Student: The target is the SWIRM domain of mouse lysine-specific histone demethylase 1A: VEGAAFQSRLPHDRMTSQEAACFPDIISGPQQTQKVFLFIRNRTLQLWLDNPKIQLTFEATLQQLEAPYNSDTVLVHRVHSYLERHGLINFGIYKRIKPL

The starting design is a 94-residue minibinder: PDYSEDDPNLSPTQRRMRDIMRELRRQYQRVMDYSKENRPGDDPEERARYRQVLRRHLDAQLDNIREPLVEEEGVSEEEFQDFADQTRRLLGLQ

A model of the two together, with the target as the first chain:
């Protein structure tokens, strides 16, 4: 888990300034909520890095998260979307080749 | 052939390989740009480790791309490896 953040050049135990900008409700909120965010972010990175040939969907991410981290589906979706939009997951997959 | 250039003599399969290389370049450049914005440090050892992570991920994607080209479209292993080497060089991940 810590290795996944490191391999993505992210600190495993604190939010970055870019994450704070995209999740202002979490950075300004309770420390426990920040820890939940960090776990979801690190776990999502781990799932991607462990299987980089296959697109990691939000649904697959949610399905592979353990309780209680899978209960806040909105937060999981936000984290997955953030990581995908910024190219931290699902990069390099060429499944979008148009059919012959 | 040089897959990074617009060569009008490329076969249909070679044009697809060129398009694949362009998309890989776009996606990996985006990841590398994100890394610079979030980690402006100059530590050469960290940069080298990061390049190794990206190279391993690129190699996994190239392996994924290899099968349809070689097994289904008749690209020789030699031509595919040349394409892969060009891709690594284009991205600075040799």
């Amino acid at each position: 888990v810590e290795g996944a953040a490191f391999q993505s050049r992210l600190p495993h135990d604190r939010m970055t300034s870019q994450e704070a900008a995209c999740f202002p409700d979490i950075i300004s909120g309770p420390q426990q909520t920040q820890k939940v965010f960090l776990f979801i972010r690190n776990r999502t990175l781990q799932l991607w890095l462990d299987n980089p040939k296959i697109q990691l969907t939000f649904e697959a991410t949610l399905q592979q998260l353990e309780a209680p981290y899978n209960s806040d589906t909105v937060l999981v979706h936000r984290v997955h979307s953030y990581l995908e939009r910024h190219g931290l997951i699902n990069f390099g997959i060429y499944k979008r080749i148009k059919p012959l | 052939p040089d897959y990074s250039e617009d060569d009008p003599n490329l076969s249909p399969t070679q044009r697809r390989m060129r398009d694949i290389m362009r998309e890989l370049r776009r996606q990996y450049q985006r990841v590398m740009d994100y890394s610079k914005e979030n980690r402006p440090g100059d530590d050469p050892e960290e940069r080298a480790r990061y390049r190794q992570v990206l190279r391993r991920h690129l190699d996994a994607q190239l392996d994924n791309i290899r099968e349809p080209l070689v097994e289904e479209e008749g690209v020789s292993e030699e031509e595919f490896q040349d394409f892969a080497d060009q891709t690594r060089r284009l991205l600075g991940l040799q």

Where do they meet?

Tutor: Binder helix 1 lies along the target stretch from Arg85 to Tyr94 and reaches Gln18 and Arg9. Binder helix 2 faces target Phe6, Gln7, Leu49, Pro52 and Lys53, and both helices touch target Phe91. All structures and binding outcomes here are predictions, with no experiment behind them. Each design is compared with the best so far, called the reference.

Student: What does Q61H do to the starting design?

Tutor: Predicted affinity is about unchanged. Gln61, in binder helix 2, hydrogen-bonds to the backbone of target Pro52 and rests against Gly92. Histidine can also donate a hydrogen bond and might substitute, but the mutant has no reliable structure to show that. The starting design remains the reference.

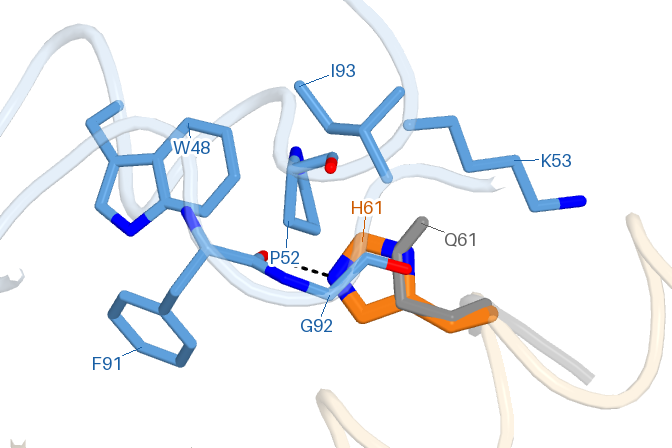
Q61H near target Pro52 and Gly92, with the old side chain gray, the new one orange and target residues blue. These views use one predicted model apiece and draw its polar contacts as dashes; the text follows the consensus of the predictions, so the two can differ.

Student: What about E5I?

Tutor: It is predicted to be harmless, with no gain, and is not kept. Glu5 sits in a binder loop without any consistent target contact, which may be why trading its charge for a hydrophobic side chain matters little.

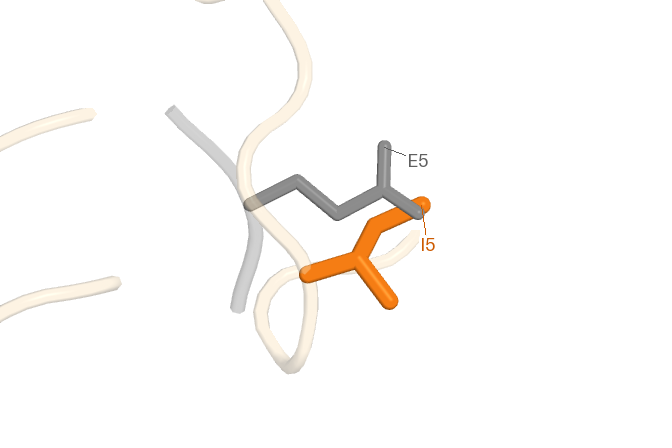
E5I, with no target residue near enough to draw.

Student: How does V31P fare?

Tutor: It underperforms in silico. Val31, in binder helix 1, nestles against target Gly87 and Phe91. Proline cannot be placed with confidence, but it lacks the backbone NH that a helix uses for hydrogen bonding, so it may distort the helix as well as the packing. Valine stays.

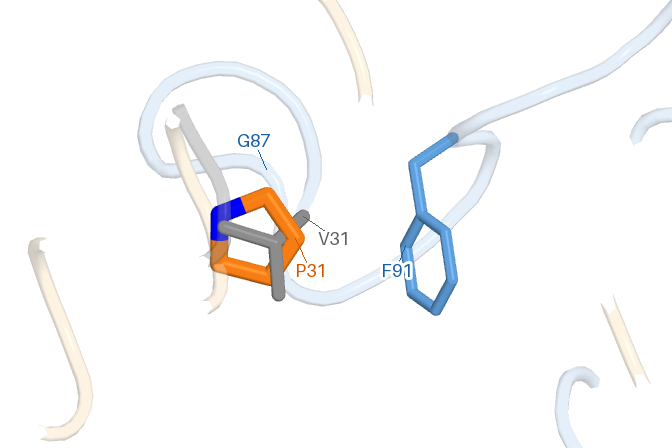
V31P beside target Gly87 and Phe91.

Student: And Y34F/Q61H together?

Tutor: Predicted affinity is probably lower, so the pair is dropped. Tyr34, in binder helix 1, hydrogen-bonds to target Gln18 and Tyr82 and lies against Gln18, His86 and Leu88. Phenylalanine lacks its hydroxyl, while Q61H alters the partner of the target's Pro52 backbone. Disturbing both polar sites may add up, though there is no dependable structure to check.

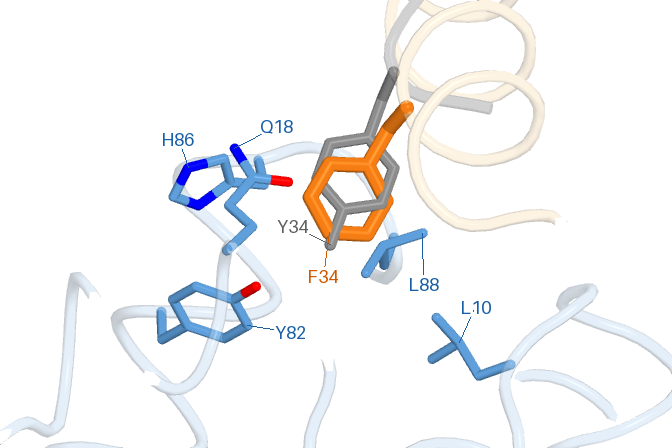
Y34F among target Gln18, Tyr82, His86 and Leu88.

Student: What happens with Q61Y?

Tutor: Predicted affinity decreases, and the reference stands. The new arrangement is uncertain, but tyrosine may be too large for the space that binder Gln61 occupies by target Pro52 and Gly92. The smaller histidine ring is tolerated on its own.

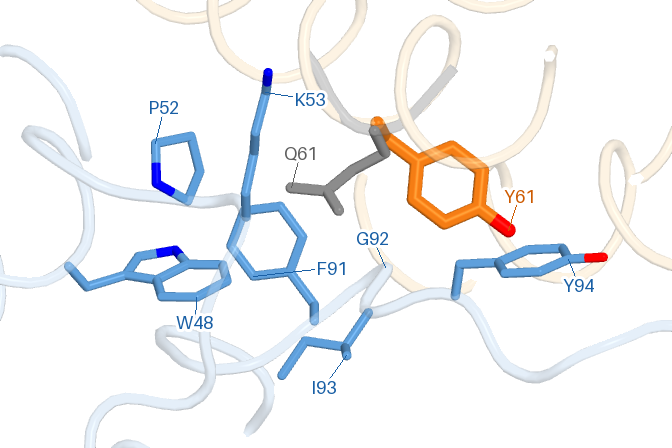
Q61Y near target Trp48, Pro52, Gly92 and Tyr94.

Student: And Q61N?

Tutor: It performs about like the reference in silico and is not adopted. Binder Asn61 keeps both the hydrogen bond to the target's Pro52 backbone and the contact with Gly92, so a shorter amide seems sufficient. Elsewhere, binder Glu23 gains a salt bridge to target Arg96 and binder Asn64 loses its packing against target Lys53, with no net benefit.

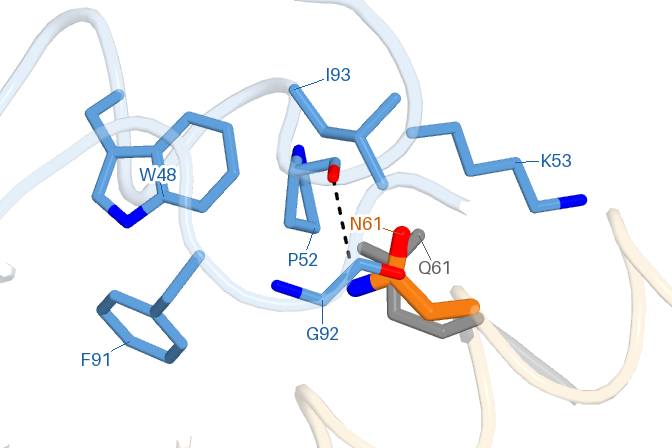
Q61N beside target Pro52, Lys53 and Gly92.

Student: What does Y34F do alone?

Tutor: It is predicted to be harmless, and the reference stays as it is. Although the ring's position is unresolved, this suggests that the hydroxyl's hydrogen bonding around target Gln18 and Tyr82 is dispensable. Neither half of Y34F/Q61H reproduces that pair's probable loss by itself.

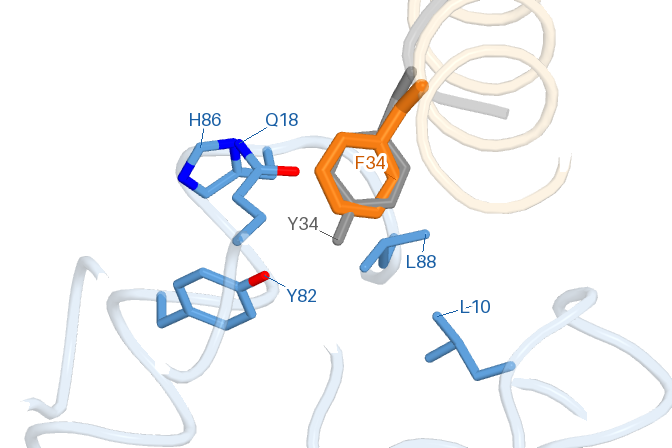
Y34F with target Leu10, Gln18, Tyr82, His86 and Leu88.

Student: How about Y34F/R39Y?

Tutor: It outperforms the reference in silico and replaces it. Binder Phe34 loses the hydrogen bonds but still sits against target Gln18, His86 and Leu88. Arg39, in the binder loop after helix 1, holds a positive charge close to target Arg9, whereas Tyr39 touches that arginine without the charge. Binder Ile20, Glu23 and Leu24 also gain contact with target Ile93. Since Y34F alone is neutral, the gain probably comes from R39Y relieving repulsion. Both mutations carry forward.

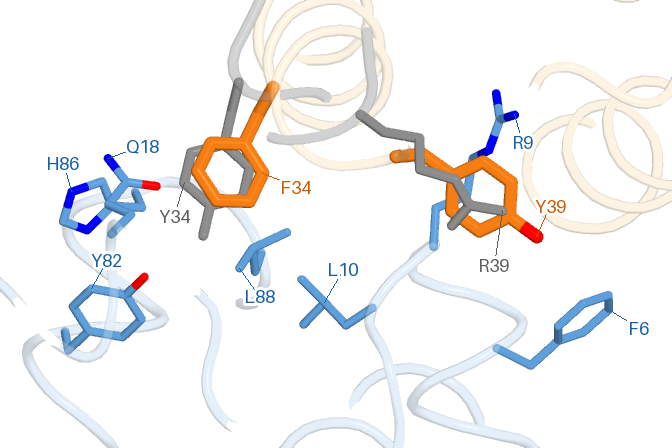
Y34F/R39Y with target Arg9, Gln18, His86 and Leu88.

Student: What does Q27M do to this reference?

Tutor: The design is far less likely to bind, by the model, and is discarded. Gln27, in binder helix 1, touches target Gly92 and, in the starting design, hydrogen-bonds to its backbone. Methionine has no reliable modelled position, but exposed backbone may need a polar partner, and a thioether cannot donate a hydrogen bond.

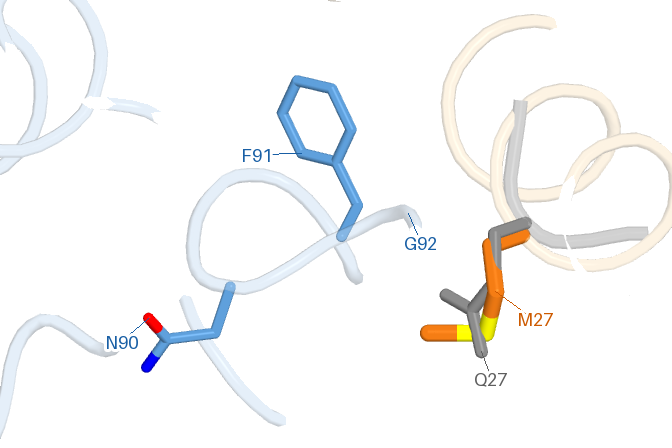
Q27M near target Asn90, Phe91 and Gly92.

Student: And V31L?

Tutor: It is predicted to be harmful, so valine stays. Binder Leu31 keeps valine's contact with target Phe91 and adds Leu88. However, binder Tyr28 loses contact with target Gly92, and binder Ser35 loses its hydrogen bond to target Arg9. Despite some gains elsewhere, the longer side chain may shift the helix out of its best fit.

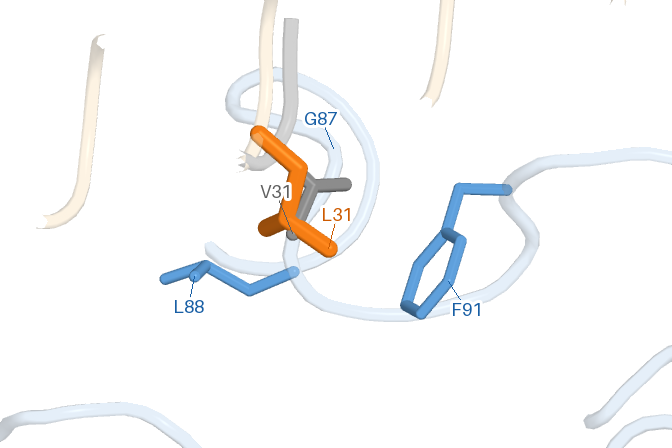
V31L beside target Gly87, Leu88 and Phe91.

Student: What comes of Y39S?

Tutor: Predicted affinity increases, making this the new reference. Binder Ser39 still touches target Arg9, and Glu46 in binder helix 2 now forms a salt bridge with that arginine. A plausible reading is that serine, uncharged like tyrosine but much smaller, leaves room for the opposite charges to pair.

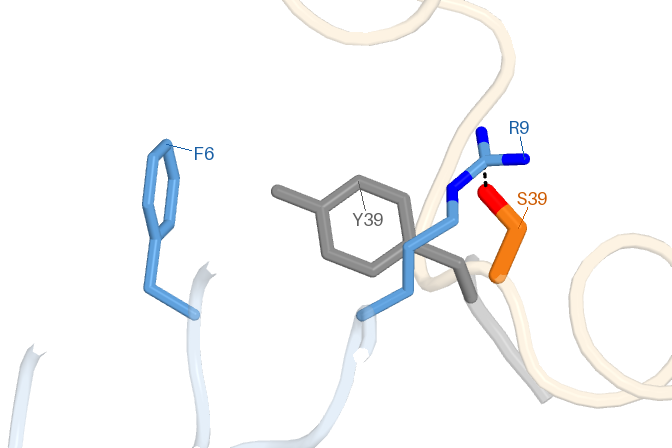
Y39S near target Phe6 and Arg9.

Student: How does S35N/E37Q compare?

Tutor: Its predicted affinity is far lower, and neither mutation is kept. Both lie in binder helix 1, where Ser35 touches and hydrogen-bonds to target Arg9, while Glu37 has no lasting target contact. Asparagine might crowd the arginine, but without a trustworthy structure or separate mutations, the loss cannot be assigned to either.

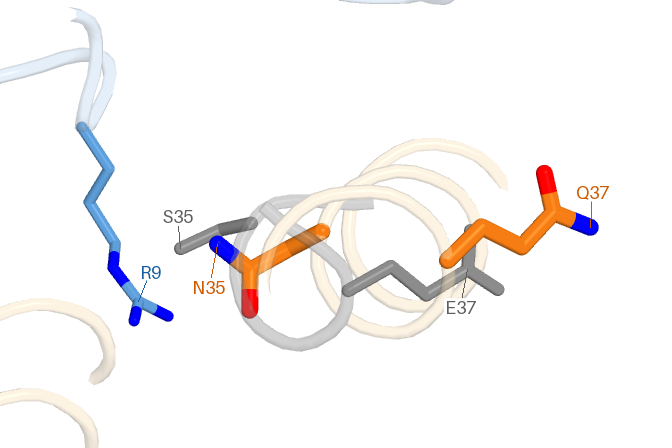
S35N/E37Q with target Arg9.

Student: And I20E/S35E?

Tutor: It underperforms by a wide margin in silico and is dropped. Ile20, in binder helix 1, makes a hydrophobic contact with target Ile93, for which glutamate is poorly suited. At binder position 35, glutamate could attract target Arg9, yet may be too long for serine's place. The complex is too uncertain to tell whether either effect is responsible.

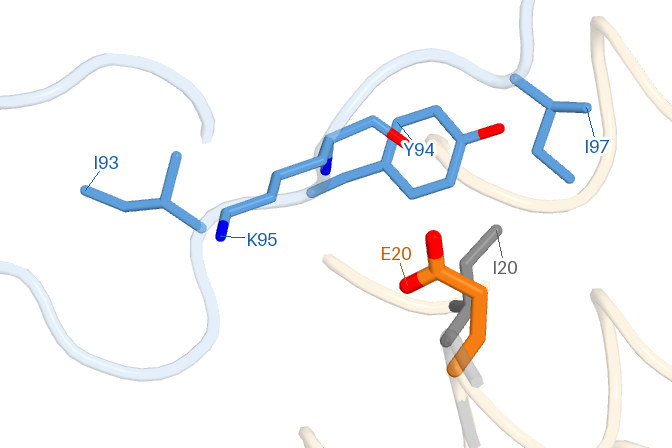
I20E near target Ile93, Tyr94, Lys95 and Ile97.

Student: What about V53F/R56K?

Tutor: The pair is predicted to be very harmful, so the reference holds. In binder helix 2, Val53 rests on target Gln7, which Arg56 only grazes. A bulky ring in place of valine looks more disruptive than exchanging two positive residues, but that is an inference: the mutations come together, and neither can be positioned reliably.

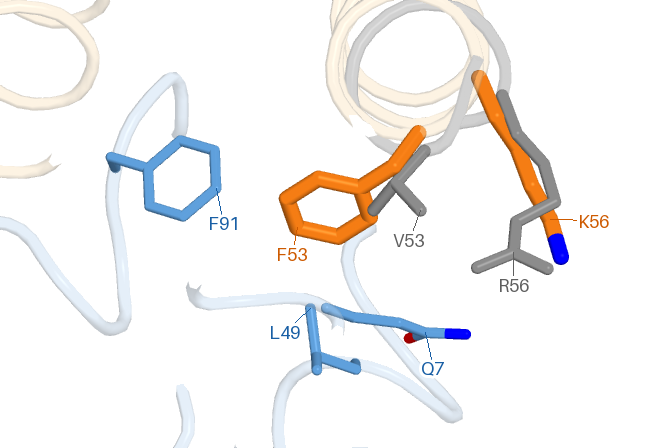
V53F/R56K with target Gln7, Leu49 and Phe91.

Student: How does L24Y fare?

Tutor: The design is more likely to bind, by the model, and becomes the reference. Leu24, in binder helix 1, touches target Gly92 and Ile93, while Tyr24 touches only Gly92. Binder Ile20 and Glu23 also let go of Ile93. In exchange, binder Gln27 goes from touching Gly92 to hydrogen-bonding with its backbone, and binder Ile65 meets target Tyr94. Glycine leaves its backbone accessible to a flat ring, so tyrosine may seat this target loop better.

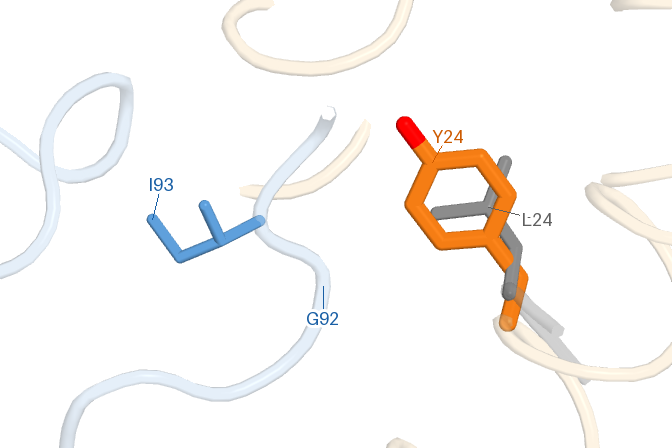
L24Y beside target Gly92 and Ile93.

Student: What does V53S do?

Tutor: Predicted affinity decreases sharply, and valine is retained. Binder Ser53 replaces packing against target Gln7 with a hydrogen bond to it. Meanwhile, binder Val31 loses target Gly87 and Leu88, and binder Phe34 loses target His86, although binder Arg16 gains bonds to the target backbone at Arg96 and Ile97. The new polar contacts apparently cannot make up for looser packing in the centre.

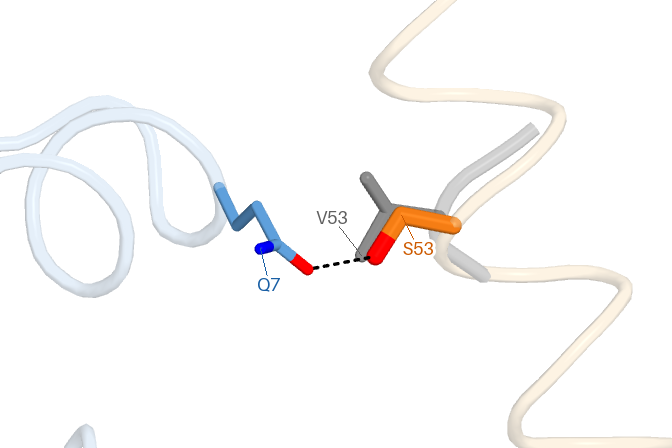
V53S next to target Gln7.

Student: And G41W/E46D?

Tutor: It underperforms in silico and is not kept. Gly41, in the binder loop, has no regular target contact, whereas Trp41 lies against target Arg9, Leu10 and Pro11 and bonds to Arg9 through its backbone. Binder Asp46 keeps the salt bridge to Arg9, but positions 46 and 35 both stop packing against it, and binder Gln61 loses a hydrogen bond to the target's Phe91 backbone. Lost glycine flexibility, the shorter acid or both could be responsible.

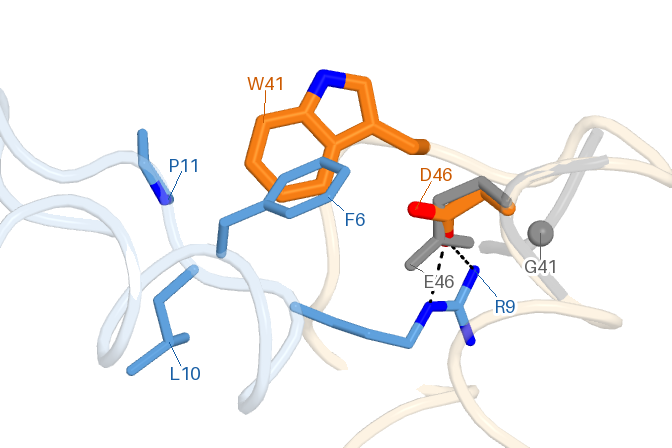
G41W/E46D near target Phe6, Arg9, Leu10 and Pro11, with the old binder laid onto the new pose.

Student: Which design is best overall?

Tutor: The one carrying L24Y/Y34F/R39S relative to the start. Its predicted affinity is far higher than the starting design's, and its interface is modelled with moderate confidence. Its sequence is: PDYSEDDPNLSPTQRRMRDIMREYRRQYQRVMDFSKENSPGDDPEERARYRQVLRRHLDAQLDNIREPLVEEEGVSEEEFQDFADQTRRLLGLQ

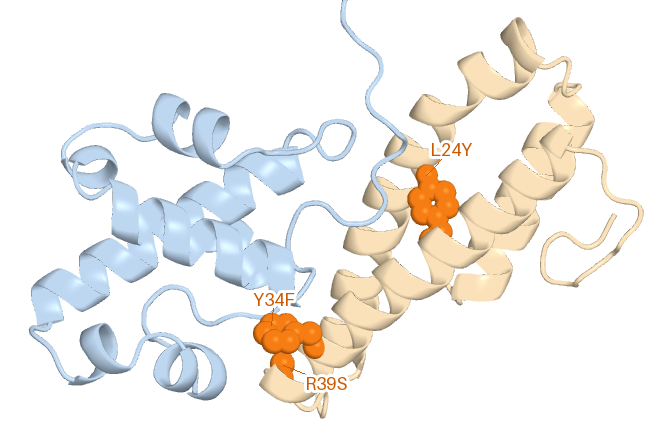
The final complex, with the target pale blue, the binder pale orange and the side chains changed by L24Y/Y34F/R39S as orange spheres.

Student: So what does this target want from a binder?

Tutor: Around target Arg9, the predictions favor a small, uncharged residue at binder position 39, with Glu46 supplying the opposite charge. Binder Ser35 is worth keeping, though its replacements appear only alongside other mutations.

Along target Phe91 and Gly92, they favor tyrosine at binder position 24 and amides that can bond to the target backbone: glutamine at 27, and glutamine or asparagine at 61, where histidine alone is also tolerated. For packing, they favor compact valines at binder positions 31 and 53, while the aromatic ring at 34 does not appear to need a hydroxyl.

They argue against a positive charge at binder position 39, proline or leucine at 31, methionine at 27, tyrosine at 61 and serine at 53. An added contact or hydrogen bond is not favored when the surrounding fit loosens to make it.